The target is a bacterial acyl-CoA thioesterase of the YbgC/FadM family.

Target sequence: MQIRVYYEDTDTGGIVYHSNYLNFCERARSETFFQKGLSPDMPTGGFVVKKIIANYLKPAKLGDLLDVKSSLKQIKAASFILIQSVYKDDIKLFEAEIILAYINREGHPQKIEDELKEIIVSLFDG

Starting nanobody, numbered sequentially along the chain: EVQLVESGGGLVQAGGSLRLSCAASGRTSSLYLMGWFRQAPGKERTFVARIRWDDGSTYYADSVKGRFTISRDNAKNTVYLQMNSLKPEDTAIYYCAALDRSRVVIGTLYWGQGTQVTVSS

Predicted complex (target, then binder):
């Protein structure tokens, strides 16, 4: 997924503000669900970000054209783990491990059943 | 909650044009993506086009590139699908879809009820 860096994405020095890498990753996840016509918010519950482990490798700058790549690392009983990376010209600038917990309407963890596992694989493993 | 109402469907001859509209109402302040899907008889619903609410960027399925144009009216919370050079293969129920941006859940996908487009040869 490609993203152009605009002024609103940067600090006063024209470098992408660190939290905006996470926004870029979220935009990529949402785009993936939308284009498949799938709702991440299901009648039985939804996914929330539980944990992020982020590495800021090199800065992105105003006007850069970035590519956000998402790959499935693991599906657990009540969560799945993505590796999301931000590139410029095949150079990795940012990488995060993102843990998405599956919760019910009451906010408690719930099991990812086999049908939902197949959906997650179809969205992110490829 | 978001409600989506499509309009503009109908019968048109091959090579003709139609313009679909989708008006969003309700809690629209968190809308993030809006777009169109279609479902031909006996087939799965497939993606057609979307527009991003924040920067206005567009994206199209390959089957409609160069023929269809998605656009929005900021003041009316409305998206449009201009469909040109229509083919019989474009015959389907067209559904408007909108994705909101939730801080607790990744997002809620809302659907309209659909509008029929029929392209005759």

All structures and effects described here are computational predictions, assessed at the binding interface, and none is measured.

The binder bearing R52->H and I106->W is predicted to engage the target more tightly than the starting sequence does. In CDR2, histidine gives up a salt bridge to target E31 but removes a like-charge clash with target R27. In CDR3, the pose shifts and tryptophan loses isoleucine's backbone hydrogen bond to target F47, while reaching a broader hydrophobic patch that includes F33, F80 and I119. Either substitution may be responsible, and this mutant becomes the parent sequence.

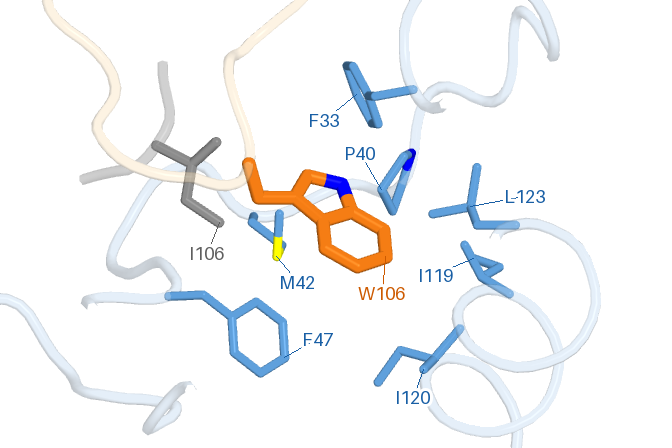
I106->W beside target F33, P40, F47 and I119, with the old side chain gray, the new one orange and target residues blue. Throughout, dashed lines are the polar contacts of just the one model drawn; the text follows the consensus of the predictions, so the two can differ.

Should the binder carry L99->Q, its predicted affinity falls sharply. This CDR3 leucine rests against target S30, F33 and F34, and with glutamine no reliable pose emerges. A polar amide probably suits these aromatic neighbours poorly, and leucine stays.

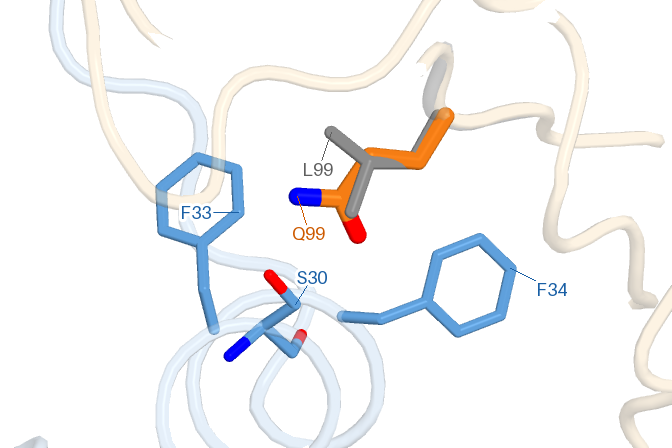
L99->Q with target S30, F33 and F34.

By the model's reckoning, the G107->R mutant is a stronger binder than the parent sequence. The CDR3 glycine only grazes target F33. In a shifted pose, arginine forms salt bridges with target E26 and D41, a hydrogen bond to S30 and backbone hydrogen bonds to S39 and D41. A long cation seems well matched to this acidic site, and it is carried forward.

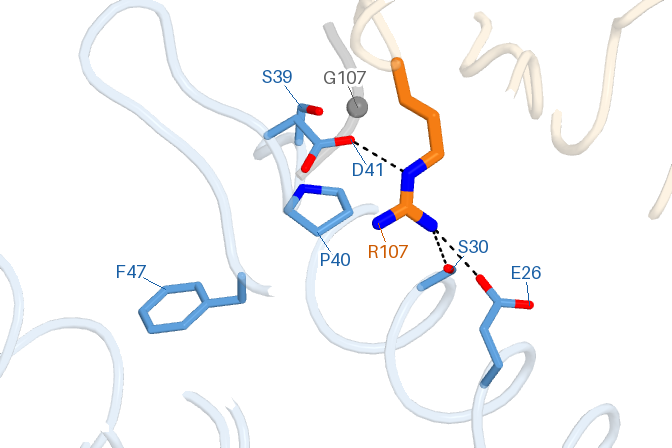
G107->R among target E26, S30, S39 and D41.

According to the prediction, Y32->F with A97->T makes the binder much worse at holding the target. No dependable pose is found. Phenylalanine lacks the hydroxyl with which the CDR1 tyrosine can bond to target E26, while threonine adds bulk and polarity where the CDR3 alanine meets target F34. Either could be costly, and both are dropped.

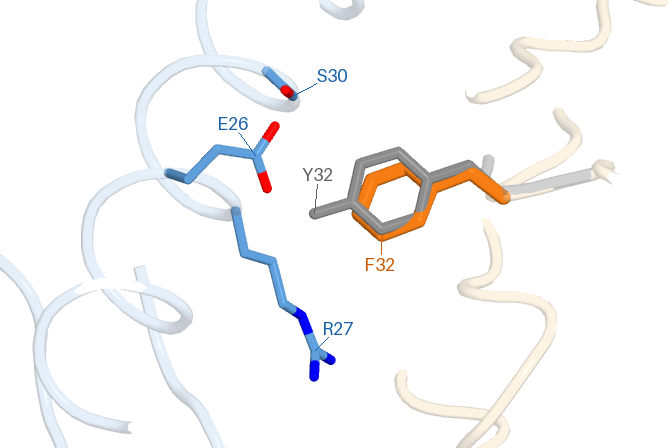
Y32->F near target E26, R27 and S30.

Carrying H52->R, D55->H and T108->S, the modelled complex appears less stable than that of the parent sequence. Target R27 loses a hydrogen bond from binder H52 and a salt bridge from D55, and again faces a positive charge. Binder Y32 also loses its hold on target E26. A new hydrogen bond from S108 to target D41 apparently cannot compensate, so the parent sequence stands.

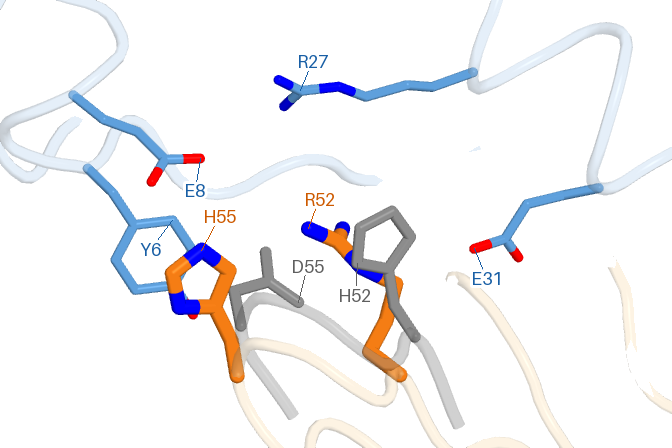
D55->H and H52->R with target Y6, E8, R27 and E31.

The mutant combining G35->L, Y59->K and L99->A is predicted to be far less able to bind. It yields no trustworthy pose and is discarded. Leucine may crowd the space where the CDR1 glycine skims target F34, lysine removes a ring lying against target Q35, and alanine probably falls short of target F34, S39 and P40.

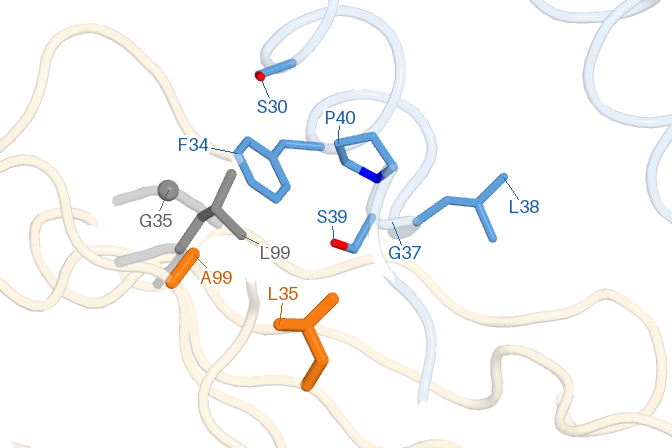
L99->A and G35->L near target F34, S39 and P40.

The binder bearing R50->H, L99->V and R107->S is expected to engage the target far less tightly than the parent sequence does. The model cannot place it with confidence. The two arginines supply salt bridges to target E31, E26 and D41 that the shorter replacements are unlikely to reproduce, and valine shortens the nonpolar contact at 99. None is kept.

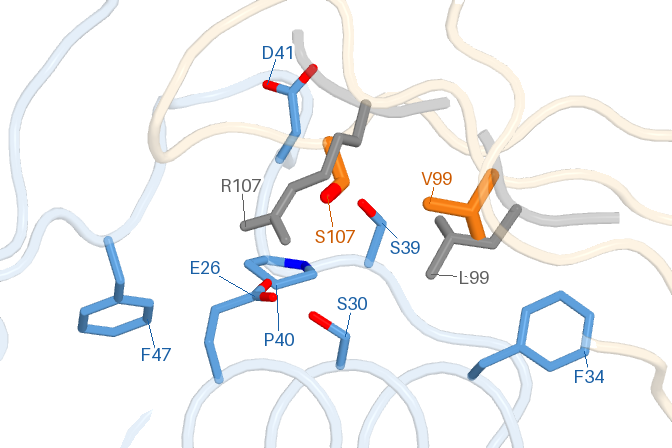
R107->S and L99->V with target E26, F34, P40 and D41.

Should the binder carry W106->Q, its computed affinity falls. In the parent pose, tryptophan lies across target D41, G46, I103 and R105. Glutamine reaches only D41, and neighbouring binder R107 loses its salt bridge to that residue. The broad ring probably both covers surface and steadies the loop, and it is retained.

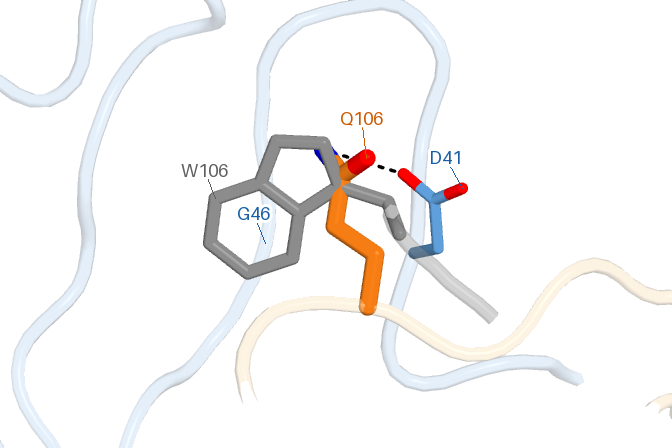
W106->Q beside target D41 and G46.

By the model's reckoning, the mutant with H52->R, D55->H and S57->D is a stronger binder than the parent sequence, which it replaces. CDR2 trades its bonds to target R27 for hydrogen bonds from H55 to target E8 and from D57 to target Y6. The first two substitutions fare worse alongside T108->S, so D57 may be what makes them useful, although the restored T108 could also matter.

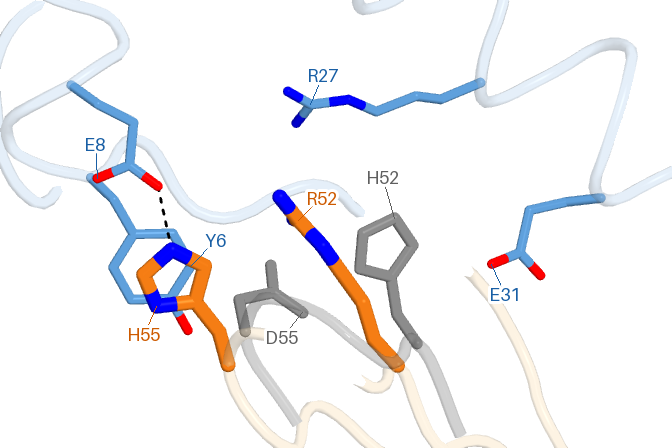
D55->H and H52->R with target Y6, E8, R27 and E31.

According to the prediction, Y32->M with R103->G makes the binder better at holding the target. Tyrosine rests on target R27, whereas methionine only brushes E26 and S30, and binder position 103 makes no lasting contact either way. The benefit may be indirect, since binder R52 gains a salt bridge to target E31 and binder D54 no longer crowds the like-charged target E8. This mutant becomes the parent sequence.

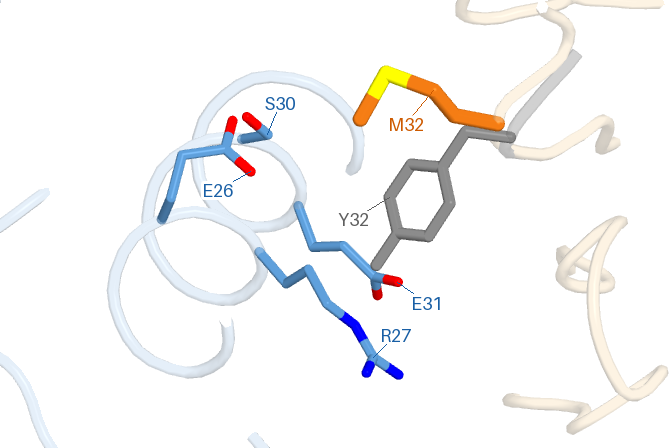
Y32->M near target E26, R27, S30 and E31.

Carrying R52->F and Y59->F, the predicted complex appears much less stable than that of the parent sequence. F52 lies against target M1 and R27 but cannot form the salt bridge to E31, while F59 still meets target Q35. The lost charge pair is a plausible cause, though the missing hydroxyl may contribute. Neither substitution is adopted.

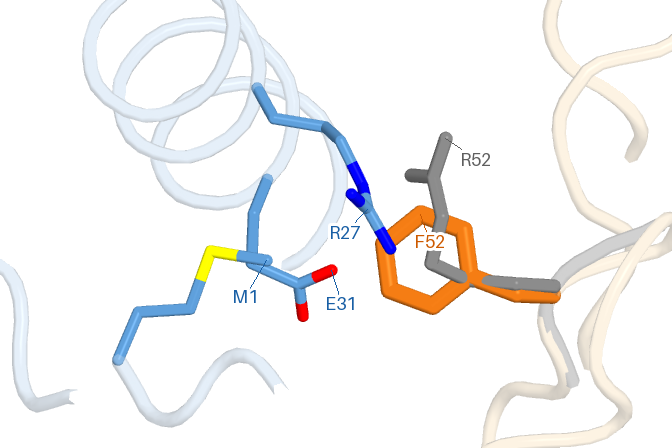
R52->F with target M1, R27 and E31.

The mutant with R52->Q, D57->L and R101->I is computed to be far less able to bind. It forfeits, respectively, the salt bridge to target E31, the hydrogen bond to Y6 and the salt bridge to E26. Glutamine and leucine merely skim the target, and isoleucine finds no steady partner. These polar sites seem to need complementary groups, and the parent sequence is unchanged.

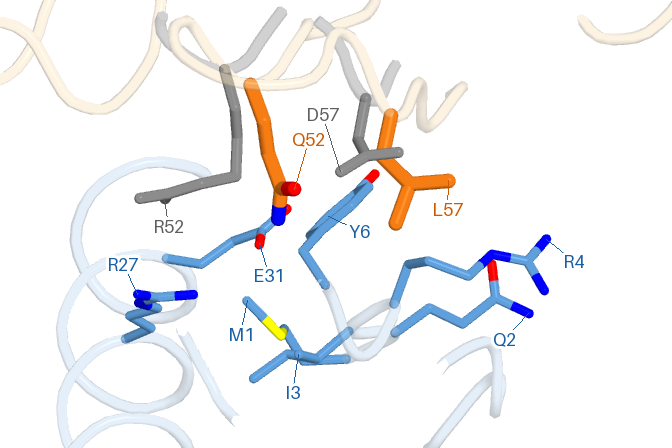
R52->Q and D57->L near target R4, Y6, R27 and E31.

The binder bearing M32->E and R107->N is predicted to engage the target less tightly than the parent sequence does. Asparagine preserves the backbone hydrogen bonds to target S39 and D41 but loses both salt bridges, and glutamate brings a like charge close to target E26. Both changes probably work against this acidic surface, and both are set aside.

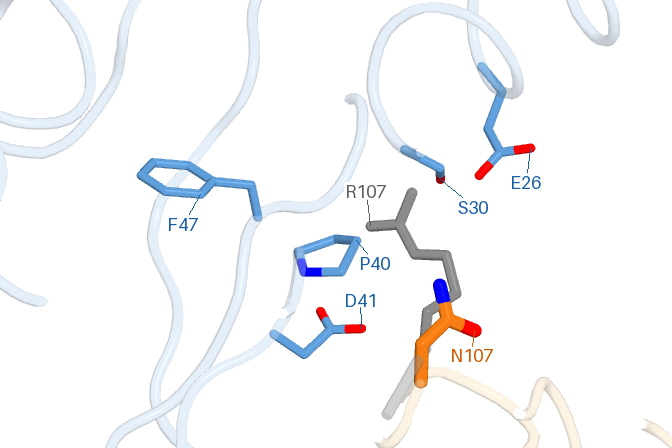
R107->N among target E26, S30, P40 and D41.

Should the binder carry Y59->F and L99->M, its expected affinity falls. Position 59 still touches target Q35, but methionine contacts target S30 and F34 in place of leucine's P40, and binder R107 loses hydrogen bonds to target S30 and D41. Hydrophobicity alone may not suffice at 99, although Y59->F could share the cost. The parent residues remain.

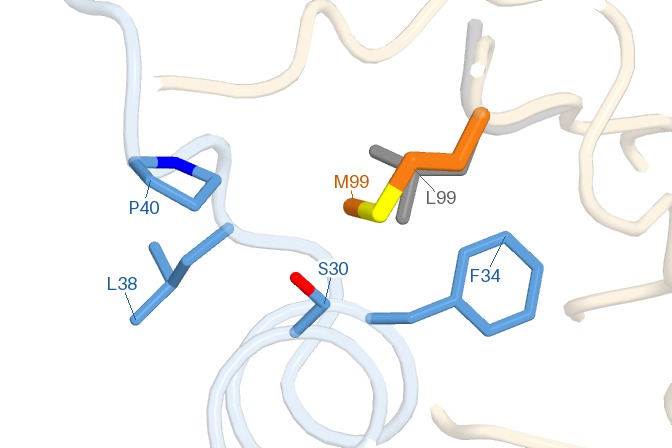
L99->M with target S30, F34, L38 and P40.

By the model's reckoning, the mutant with D57->R and R101->K is a much weaker binder than the parent sequence. No credible pose results, and it is not pursued. Arginine reverses the charge of the residue bonded to target Y6, while lysine keeps its charge but may not match arginine's reach toward target E26.

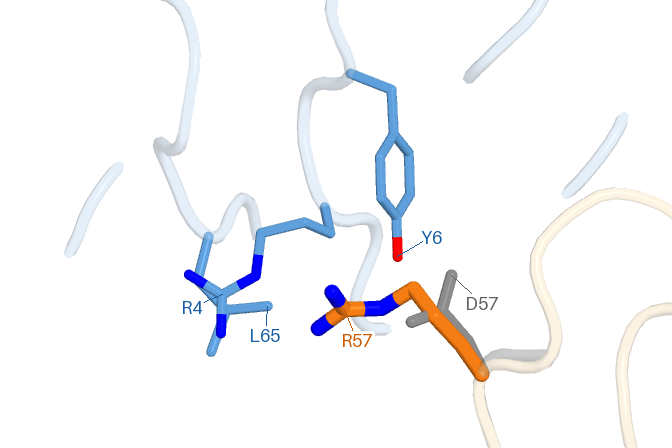
D57->R near target R4, Y6 and L65.

According to the prediction, M32->R with R50->K makes the binder much worse at holding the target. R32 gains a salt bridge to target E26, and K50 keeps the one to E31 while adding a hydrogen bond to Q35. However, binder R101 loses E26 and R107 loses S30. The new arginine may displace established partners, but the contacts do not explain so large a decline. The mutant is rejected.

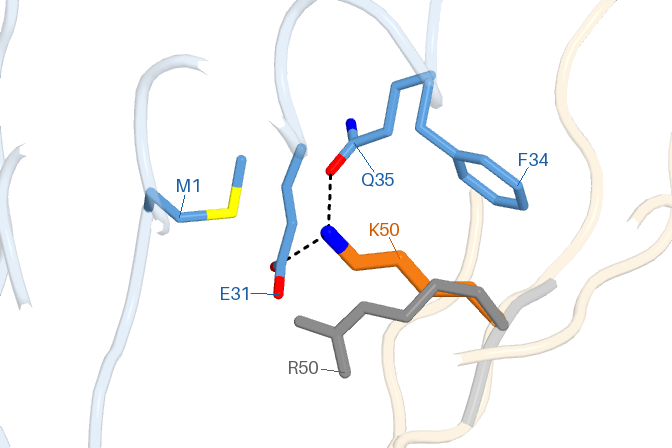
R50->K with target M1, E31, F34 and Q35.

The best design overall, predicted to bind far better than the start, carries Y32->M, D55->H, S57->D, R103->G, I106->W and G107->R.

Final sequence: EVQLVESGGGLVQAGGSLRLSCAASGRTSSLMLMGWFRQAPGKERTFVARIRWDHGDTYYADSVKGRFTISRDNAKNTVYLQMNSLKPEDTAIYYCAALDRSGVVWRTLYWGQGTQVTVSS

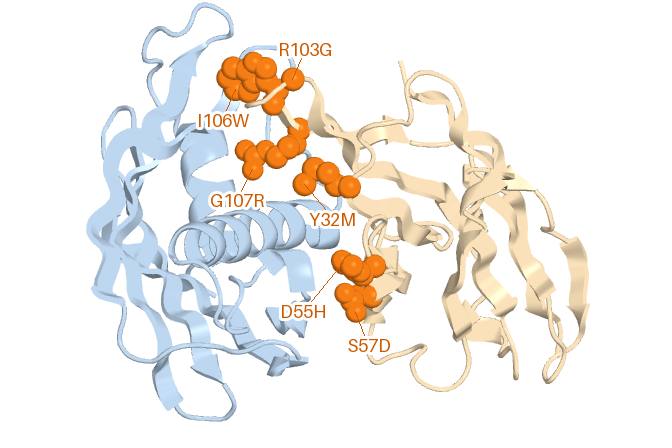
The final complex, with the target pale blue, the binder pale orange and side chains differing from the start as orange spheres.

The predictions favor a binder that covers target F34 and its adjoining loop with nonpolar side chains, here L33, F37, F47, A97, L99 and L109, and adds a broad aromatic at 106. Around this core they favor arginines facing the target's acids: binder 50 and 52 toward E31, 101 toward E26, and 107 toward both E26 and D41. Hydrogen-bonding residues at binder 55 and 57 suit target E8 and Y6, and Y59 rests on target Q35.

They disfavor glutamine at binder 99 or 106. Less certainly, because the substitutions come in combination, they also disfavor any other replacement tried for L99, a charge of either sign at 32, and exchanging the final interface arginines, even for lysine.